Researcher: A histidine sits in a loop of our target, on a surface rich in acidic side chains. The target is a flavodoxin domain-containing protein from Psychrosphaera.

Target sequence: MIYIYVGTETGTAEYVADELIDVLNEHDLAHQLVENDELPDVNNGDIWLFCTSTHGAGEVPNNLKPIYNMLLSKDSLEGLKHLVIGLGDSSYDTFCHAAKAIHTTLINKGSASVSEPILADAMSDELPEDLIIPQFNALISDLS

Starting 76-residue minibinder: SSPVAEAVSKYLKELEEKAKKDLTLDEATEAIQSLMAIVREILKALGDKKLLKELEKEIDASYYKIREIIEARENQ

In silico complex, binder last:
Amino acid sequence: MIYIYVGTETGTAEYVADELIDVLNEHDLAHQLVENDELPDVNNGDIWLFCTSTHGAGEVPNNLKPIYNMLLSKDSLEGLKHLVIGLGDSSYDTFCHAAKAIHTTLINKGSASVSEPILADAMSDELPEDLIIPQFNALISDLS
Amino acid sequence: SSPVAEAVSKYLKELEEKAKKDLTLDEATEAIQSLMAIVREILKALGDKKLLKELEKEIDASYYKIREIIEARENQ
């Protein structure tokens, strides 16, 4: 099961997550968008997929803060796999800090990353989905 | 320049004025997210990727300005 968590302030990360879901549906991969402040029990083969923005101060978006605090409180996430997708702006020192913080926390708790975080930079001329979706497609066999 | 860009700029200025009065952070967030969704739908349908990138940055910057205004008001 792929569990999807979205952190957004202005909605862009939510739009990207909708496109990730379209890719998962195209490949018949079971997934659930988690819209409450709950972490599922870790089962072998489960993947937690985080898609989050970072703005200004480098904080996790308000709607994802409860989940992030729960991650910090976990003793162990051994047996879990994860993938982090981050949106940020490289003109700031806080570029993708929310995504990087989540990734680092998951690694420190024993979760194995499917790949390095996929990062989209607002300074690029490309839309974030145009940077992210091709890389996500290239990893699709690792999500099954 | 663009009618879409002019409409977005005008709407954002109206939200900034409301933020000085009684707009809540939840209301501001909802308005900004709705605006972003509409702008993305329209400009992707028109194929105007450059304008979409420009307006996304303007909407983002305006959100944080509005948030600062609301937080300052609520601390008075």

Modeller: That is target H55, and the binder faces this surface with its second and third helices. All structures and binding effects here are computed, not measured. Each candidate is compared with the template, the best design so far.

Researcher: If we make E56L in the binder, do we lose affinity?

Modeller: Yes, predicted affinity falls. E56, in helix 3, grazes target L127 and P128, and leucine grazes only L127. Elsewhere, binder Y63 and Y64 stop packing against target E9 and H55, so the cost may be indirect.

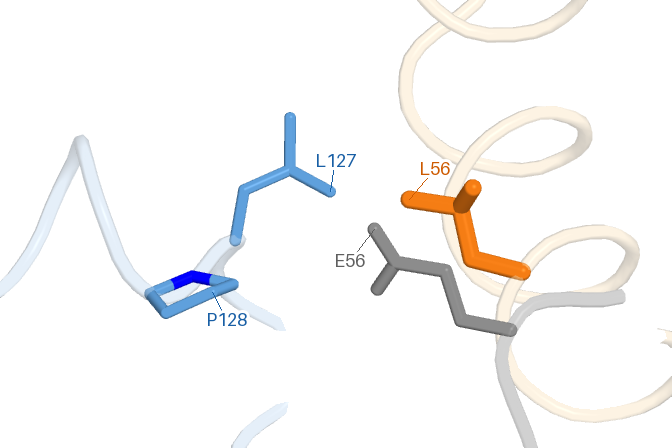
E56L near target L127 and P128, with the old side chain gray, the new one orange and the target blue. Only one of the repeated predictions is pictured each time, with dashes for its possible hydrogen bonds; the discussion ignores those that don't recur across predictions.

Researcher: How does E41S+D60E+R67K change binding?

Modeller: It leaves predicted binding about as is. Position 41 makes no steady contact either way. In helix 3, position 60 loses its hydrogen bond to target T10. Position 67 loses its salt bridge to target E9 but also leaves like-charged target K65, which may partly compensate.

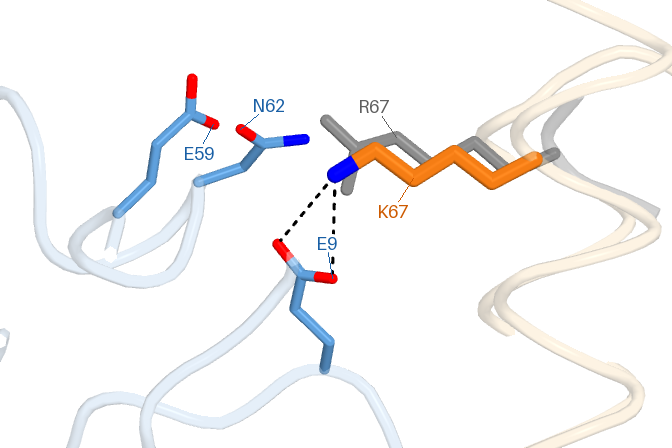
R67K near target E9, E59 and N62.

Researcher: Which binds more strongly, Y63K or the template?

Modeller: The template, by a wide predicted margin. Y63, in helix 3, hydrogen-bonds to target E9 and lies against E9 and T10. With lysine, the binder has no reliable placement. A complementary charge apparently cannot replace the ring and hydroxyl.

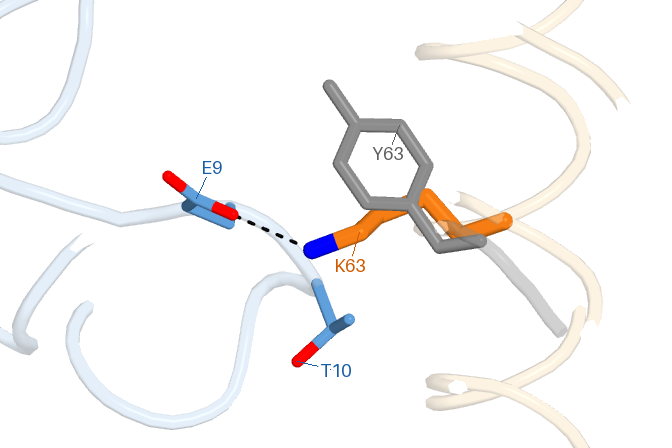
Y63K beside target E9 and T10.

Researcher: Does M36T+K53H+Y63R reduce binding?

Modeller: Yes, the predictions say it does, and the binding position becomes uncertain. M36 only brushes target T10 and T12, whereas K53 grips the target's A122–L127 loop. Losing Y63 again is a plausible cause, but the substitutions cannot be separated.

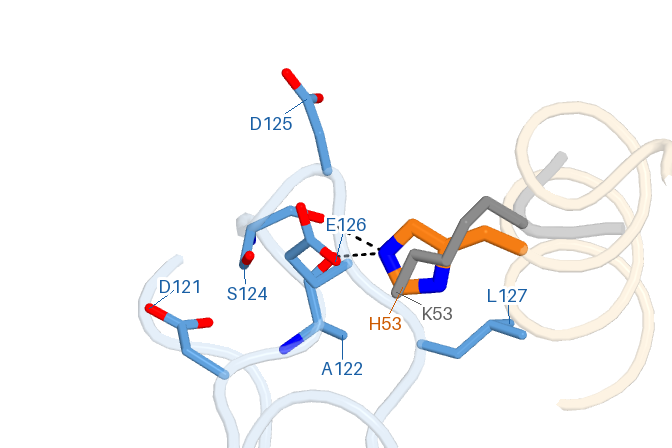
K53H beside target D121, A122 and S124–L127.

Researcher: Should K44M+K57F+R67Y go into affinity maturation?

Modeller: It is optional; modelled binding seems unaffected. Position 44, in helix 2, gives up target Y15 and salt bridges to E19 and E129. F57 gains packing against target A122 and M123, and Y67 trades target E9 for a hydrogen bond and packing with H55. Gains and losses may cancel.

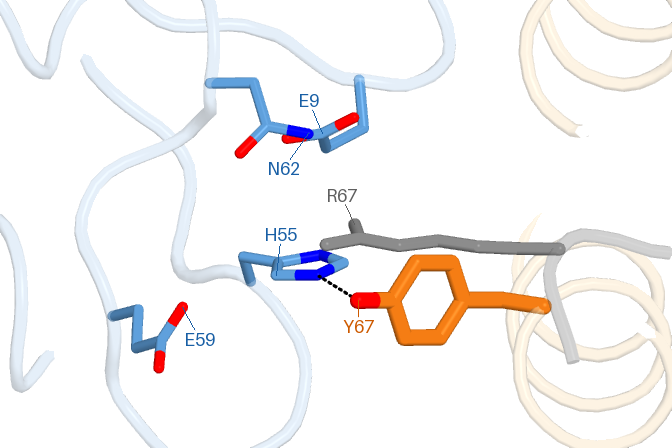
R67Y near target E9, H55, E59 and N62.

Researcher: Would L43M+Y64F+R67K cost affinity?

Modeller: No, predicted affinity is kept. Position 43 stays off the interface, F64 rests on target H55 as tyrosine does, and K67 preserves the salt bridge to target E9.

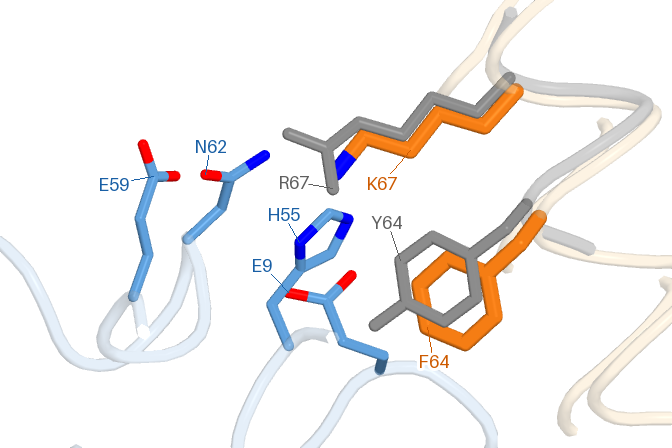
Y64F and R67K near target E9, H55, E59 and N62.

Researcher: What does K53D do to binding?

Modeller: It erodes predicted binding. K53, in helix 3, hydrogen-bonds to the backbone of target A122, S124 and E126, and lies along D125–L127. Aspartate loses all this and puts negative charge near target D125, probably causing repulsion. Binder K57 takes over some backbone bonds, seemingly without making up the loss.

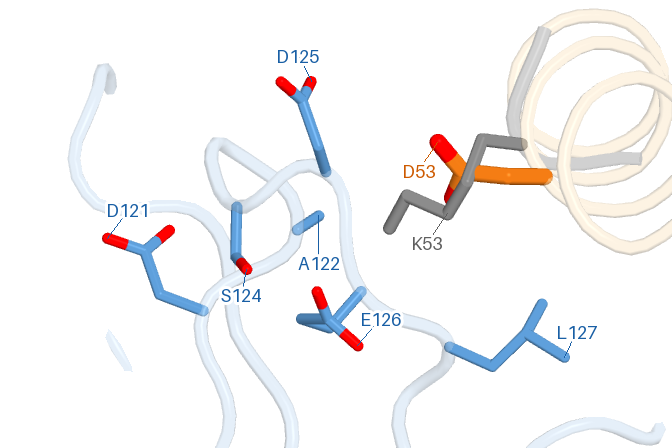
K53D beside target D121, A122 and S124–L127.

Researcher: How does T29M+D60E+Y64E rank against the template?

Modeller: The candidate is predicted to be far stronger and becomes the template. M29, in helix 2, packs against target E9, which threonine only grazes. E60 hydrogen-bonds to both target T10 and T12, where aspartate reaches only T10. E64 still rests on target H55 and adds hydrogen bonds to it and the G56 backbone. Binder Y63 and R67 also settle against H55.

In flavodoxins, the threonine-rich loop normally holds the cofactor's phosphate, so it may suit a carboxylate. Still, no single substitution can take the credit, and D60E brings no gain in its earlier combination.

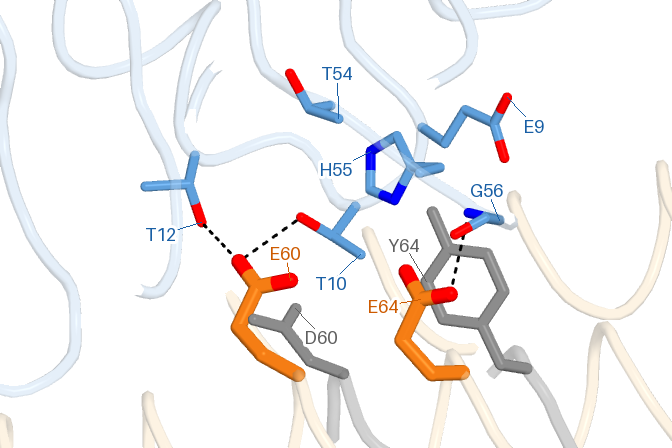
Y64E and D60E near target E9, T10, T12 and T54–G56.

Researcher: Does E41S alone weaken binding?

Modeller: No, computed binding holds. Neither side chain at this helix 2 position steadily touches the target. The template keeps E41.

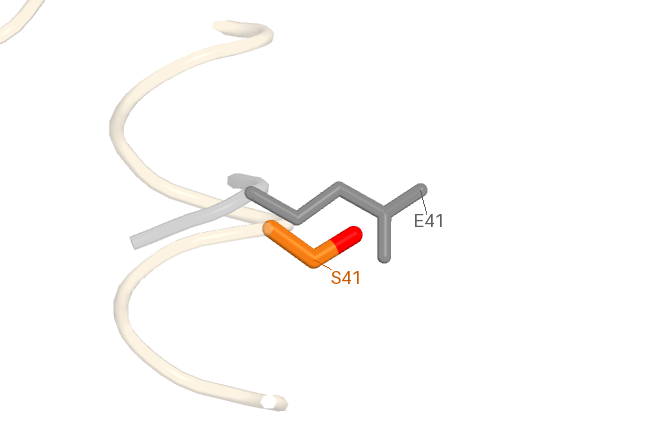
E41S, with no target residue close enough to draw.

Researcher: Should E56L go into maturation on this template?

Modeller: Yes; it is predicted to boost binding, and we carry it forward. E56 now lies against target P128, close to negatively charged E129. Leucine only skims target L127, so the gain probably comes from relieving repulsion. That repulsion is not seen in the starting design, which may explain why the same substitution hurts there.

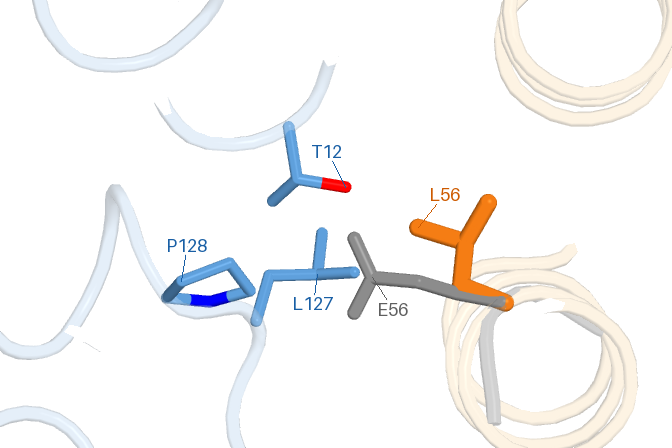
E56L near target T12, L127 and P128.

Researcher: If we make R40Y+K53W+E64A, do we lose affinity?

Modeller: Yes, predicted affinity falls sharply, and no dependable pose remains. The candidate removes R40's salt bridge to target E129, K53's hold on the acidic loop and E64's bonds to target H55 and G56. Their individual costs are unresolved.

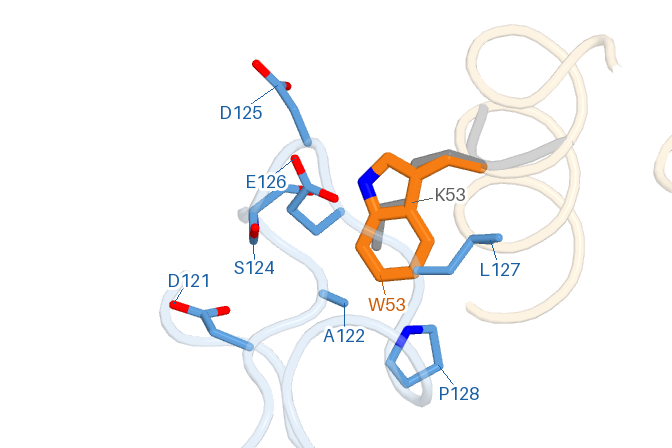
K53W beside target D121, A122 and S124–P128, with the variant laid onto the template's pose.

Researcher: Briefly, what is the effect of E60Q?

Modeller: It severely erodes predicted binding. Glutamine keeps a hydrogen bond to target T10, but loses the packing there and the bond to T12. The two side chains are similar in size, so this pair of hydroxyls seems to favor a charged acceptor that reaches both.

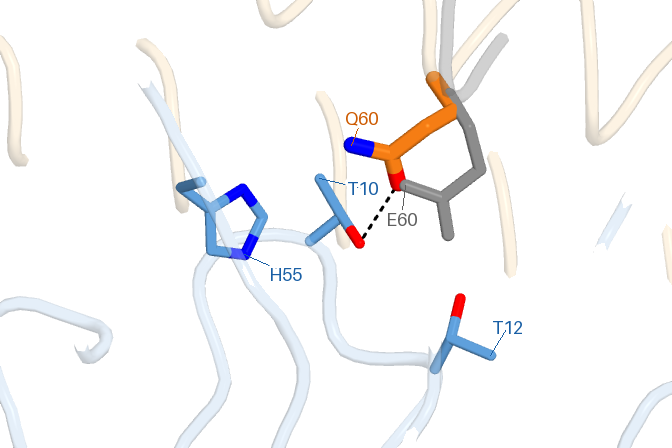
E60Q near target T10, T12 and H55.

Researcher: Rank R40V against the template.

Modeller: The template binds more strongly in the predictions. Valine, in helix 2, still touches target Y15 but cannot replace arginine's salt bridge to E129. That probably matters, although binder E64 and R67 also lose packing against target H55.

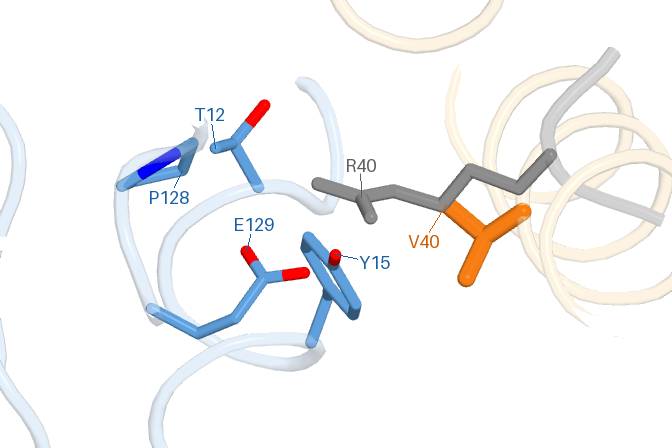
R40V near target T12, Y15, P128 and E129.

Researcher: Does R40N+L52A+Y63F reduce binding?

Modeller: Yes, predicted binding drops greatly. N40 keeps target Y15 but loses E129, while A52 still touches target L127. F63 stays against target E9 and T10 without the hydrogen bond to E9 or contact with H55. Binder E64 also loses its bond to target G56. Lost polar contacts may be responsible, but the hydroxyl's own share is unknown.

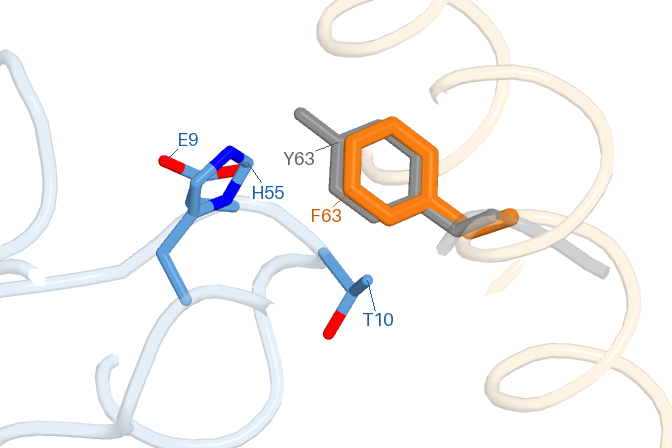
Y63F near target E9, T10 and H55.

Researcher: Should R67M go into maturation?

Modeller: No; it seems to undermine modelled binding. R67 now forms salt bridges with both target E9 and E59 and rests on H55, while methionine makes only glancing contacts. The earlier tolerated replacements come with other substitutions, on a template lacking the E59 bridge, so the charge may matter more here.

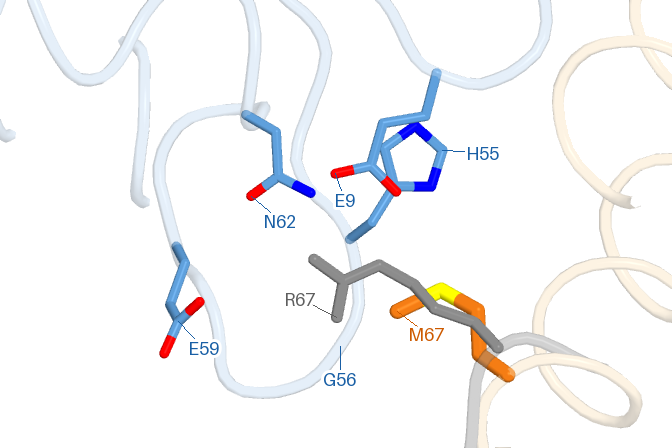
R67M near target E9, H55, G56, E59 and N62.

Researcher: Do we lose affinity with L25A+K44M+E64V?

Modeller: Yes, the predicted loss is large. Position 25 loses a faint touch on target N62, and position 44 its hydrogen bond to target Y15. V64 no longer engages target H55 or G56, and binder R67 loses target E59. Position 64 is a suspect, though it is not isolated here.

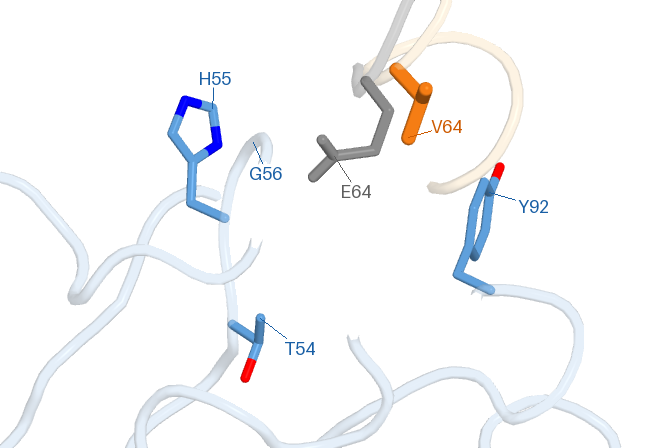
E64V near target T54–G56 and Y92.

Researcher: How does E64F alone change binding?

Modeller: It erodes predicted binding heavily. Phenylalanine lies against target H55 but cannot hydrogen-bond to it or to G56, and binder E60 loses target T10. Phenylalanine is tolerated earlier in place of a tyrosine that only packs, so glutamate's advantage likely lies in its hydrogen bonds.

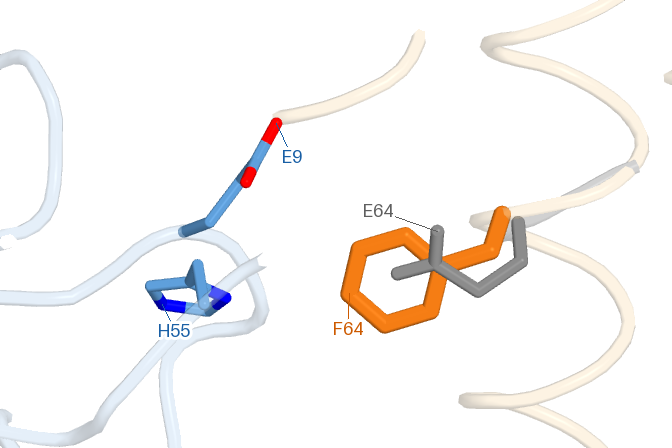
E64F near target E9 and H55, with the old binder laid onto the new pose.

Researcher: Which is stronger, K44F or the template?

Modeller: Neither; they look equivalent in the predictions. Phenylalanine loses the hydrogen bond to target Y15 and makes no steady contact, suggesting that bond adds little. The template keeps K44.

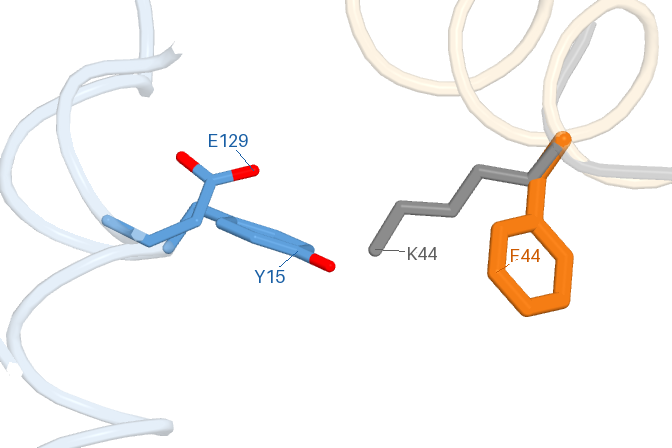
K44F near target Y15 and E129.

Researcher: Does K53V reduce binding?

Modeller: No, predicted binding holds. Valine loses the backbone hydrogen bonds but still packs along target D125–L127. Those bonds therefore look dispensable on this template, and aspartate's earlier penalty more likely reflects repulsion or lost packing. K53 stays.

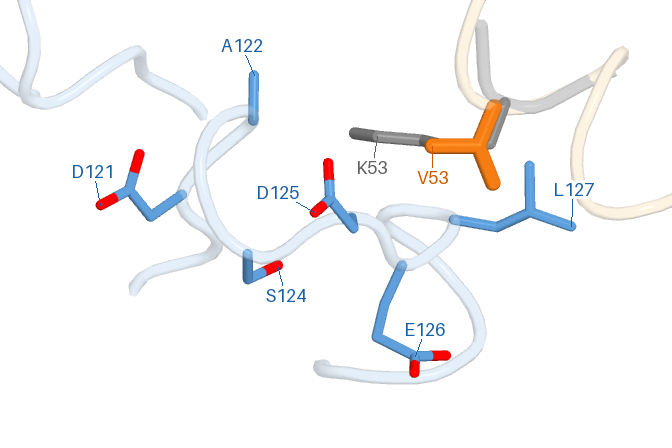
K53V beside target D121, A122 and S124–L127.

Researcher: Which design is best overall?

Modeller: The one carrying T29M+E56L+D60E+Y64E. It is predicted to bind far better than the start, with a confidently modelled interface.

Final sequence: SSPVAEAVSKYLKELEEKAKKDLTLDEAMEAIQSLMAIVREILKALGDKKLLKELLKEIEASYEKIREIIEARENQ

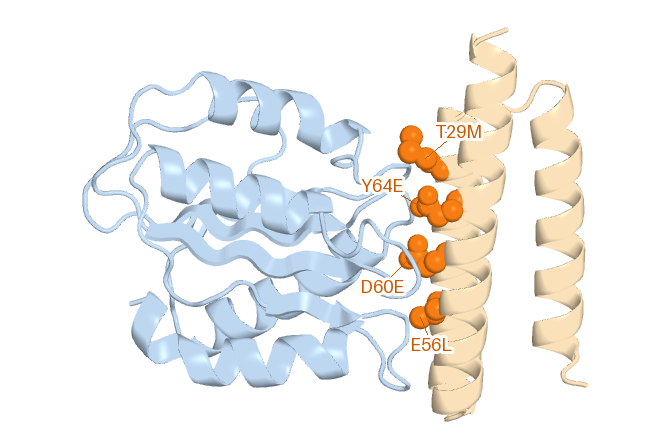
The final complex, with the target pale blue, the binder pale orange and side chains that differ from the start as orange spheres.

Researcher: What does this target want from a binder?

Modeller: The predictions favor a polar core on helix 3: E60 bonding to target T10 and T12, E64 to target H55 and G56, and Y63 lying against target E9, T10 and H55. Around it, they favor arginine at 67 for target E9 and E59, and at 40 for target E129. Position 53 suits lysine or valine packed along the acidic loop, and 56 suits leucine once the core glutamates are present. M29 adds packing of unknown individual value, while positions 41 and 44 look tolerant.

They argue against acids at 53 or, in this pose, 56, against swapping Y63 for a basic residue, and against neutral replacements for the core glutamates or either arginine. Even on this acidic target, they favor negative charge where hydrogen-bond donors are within reach.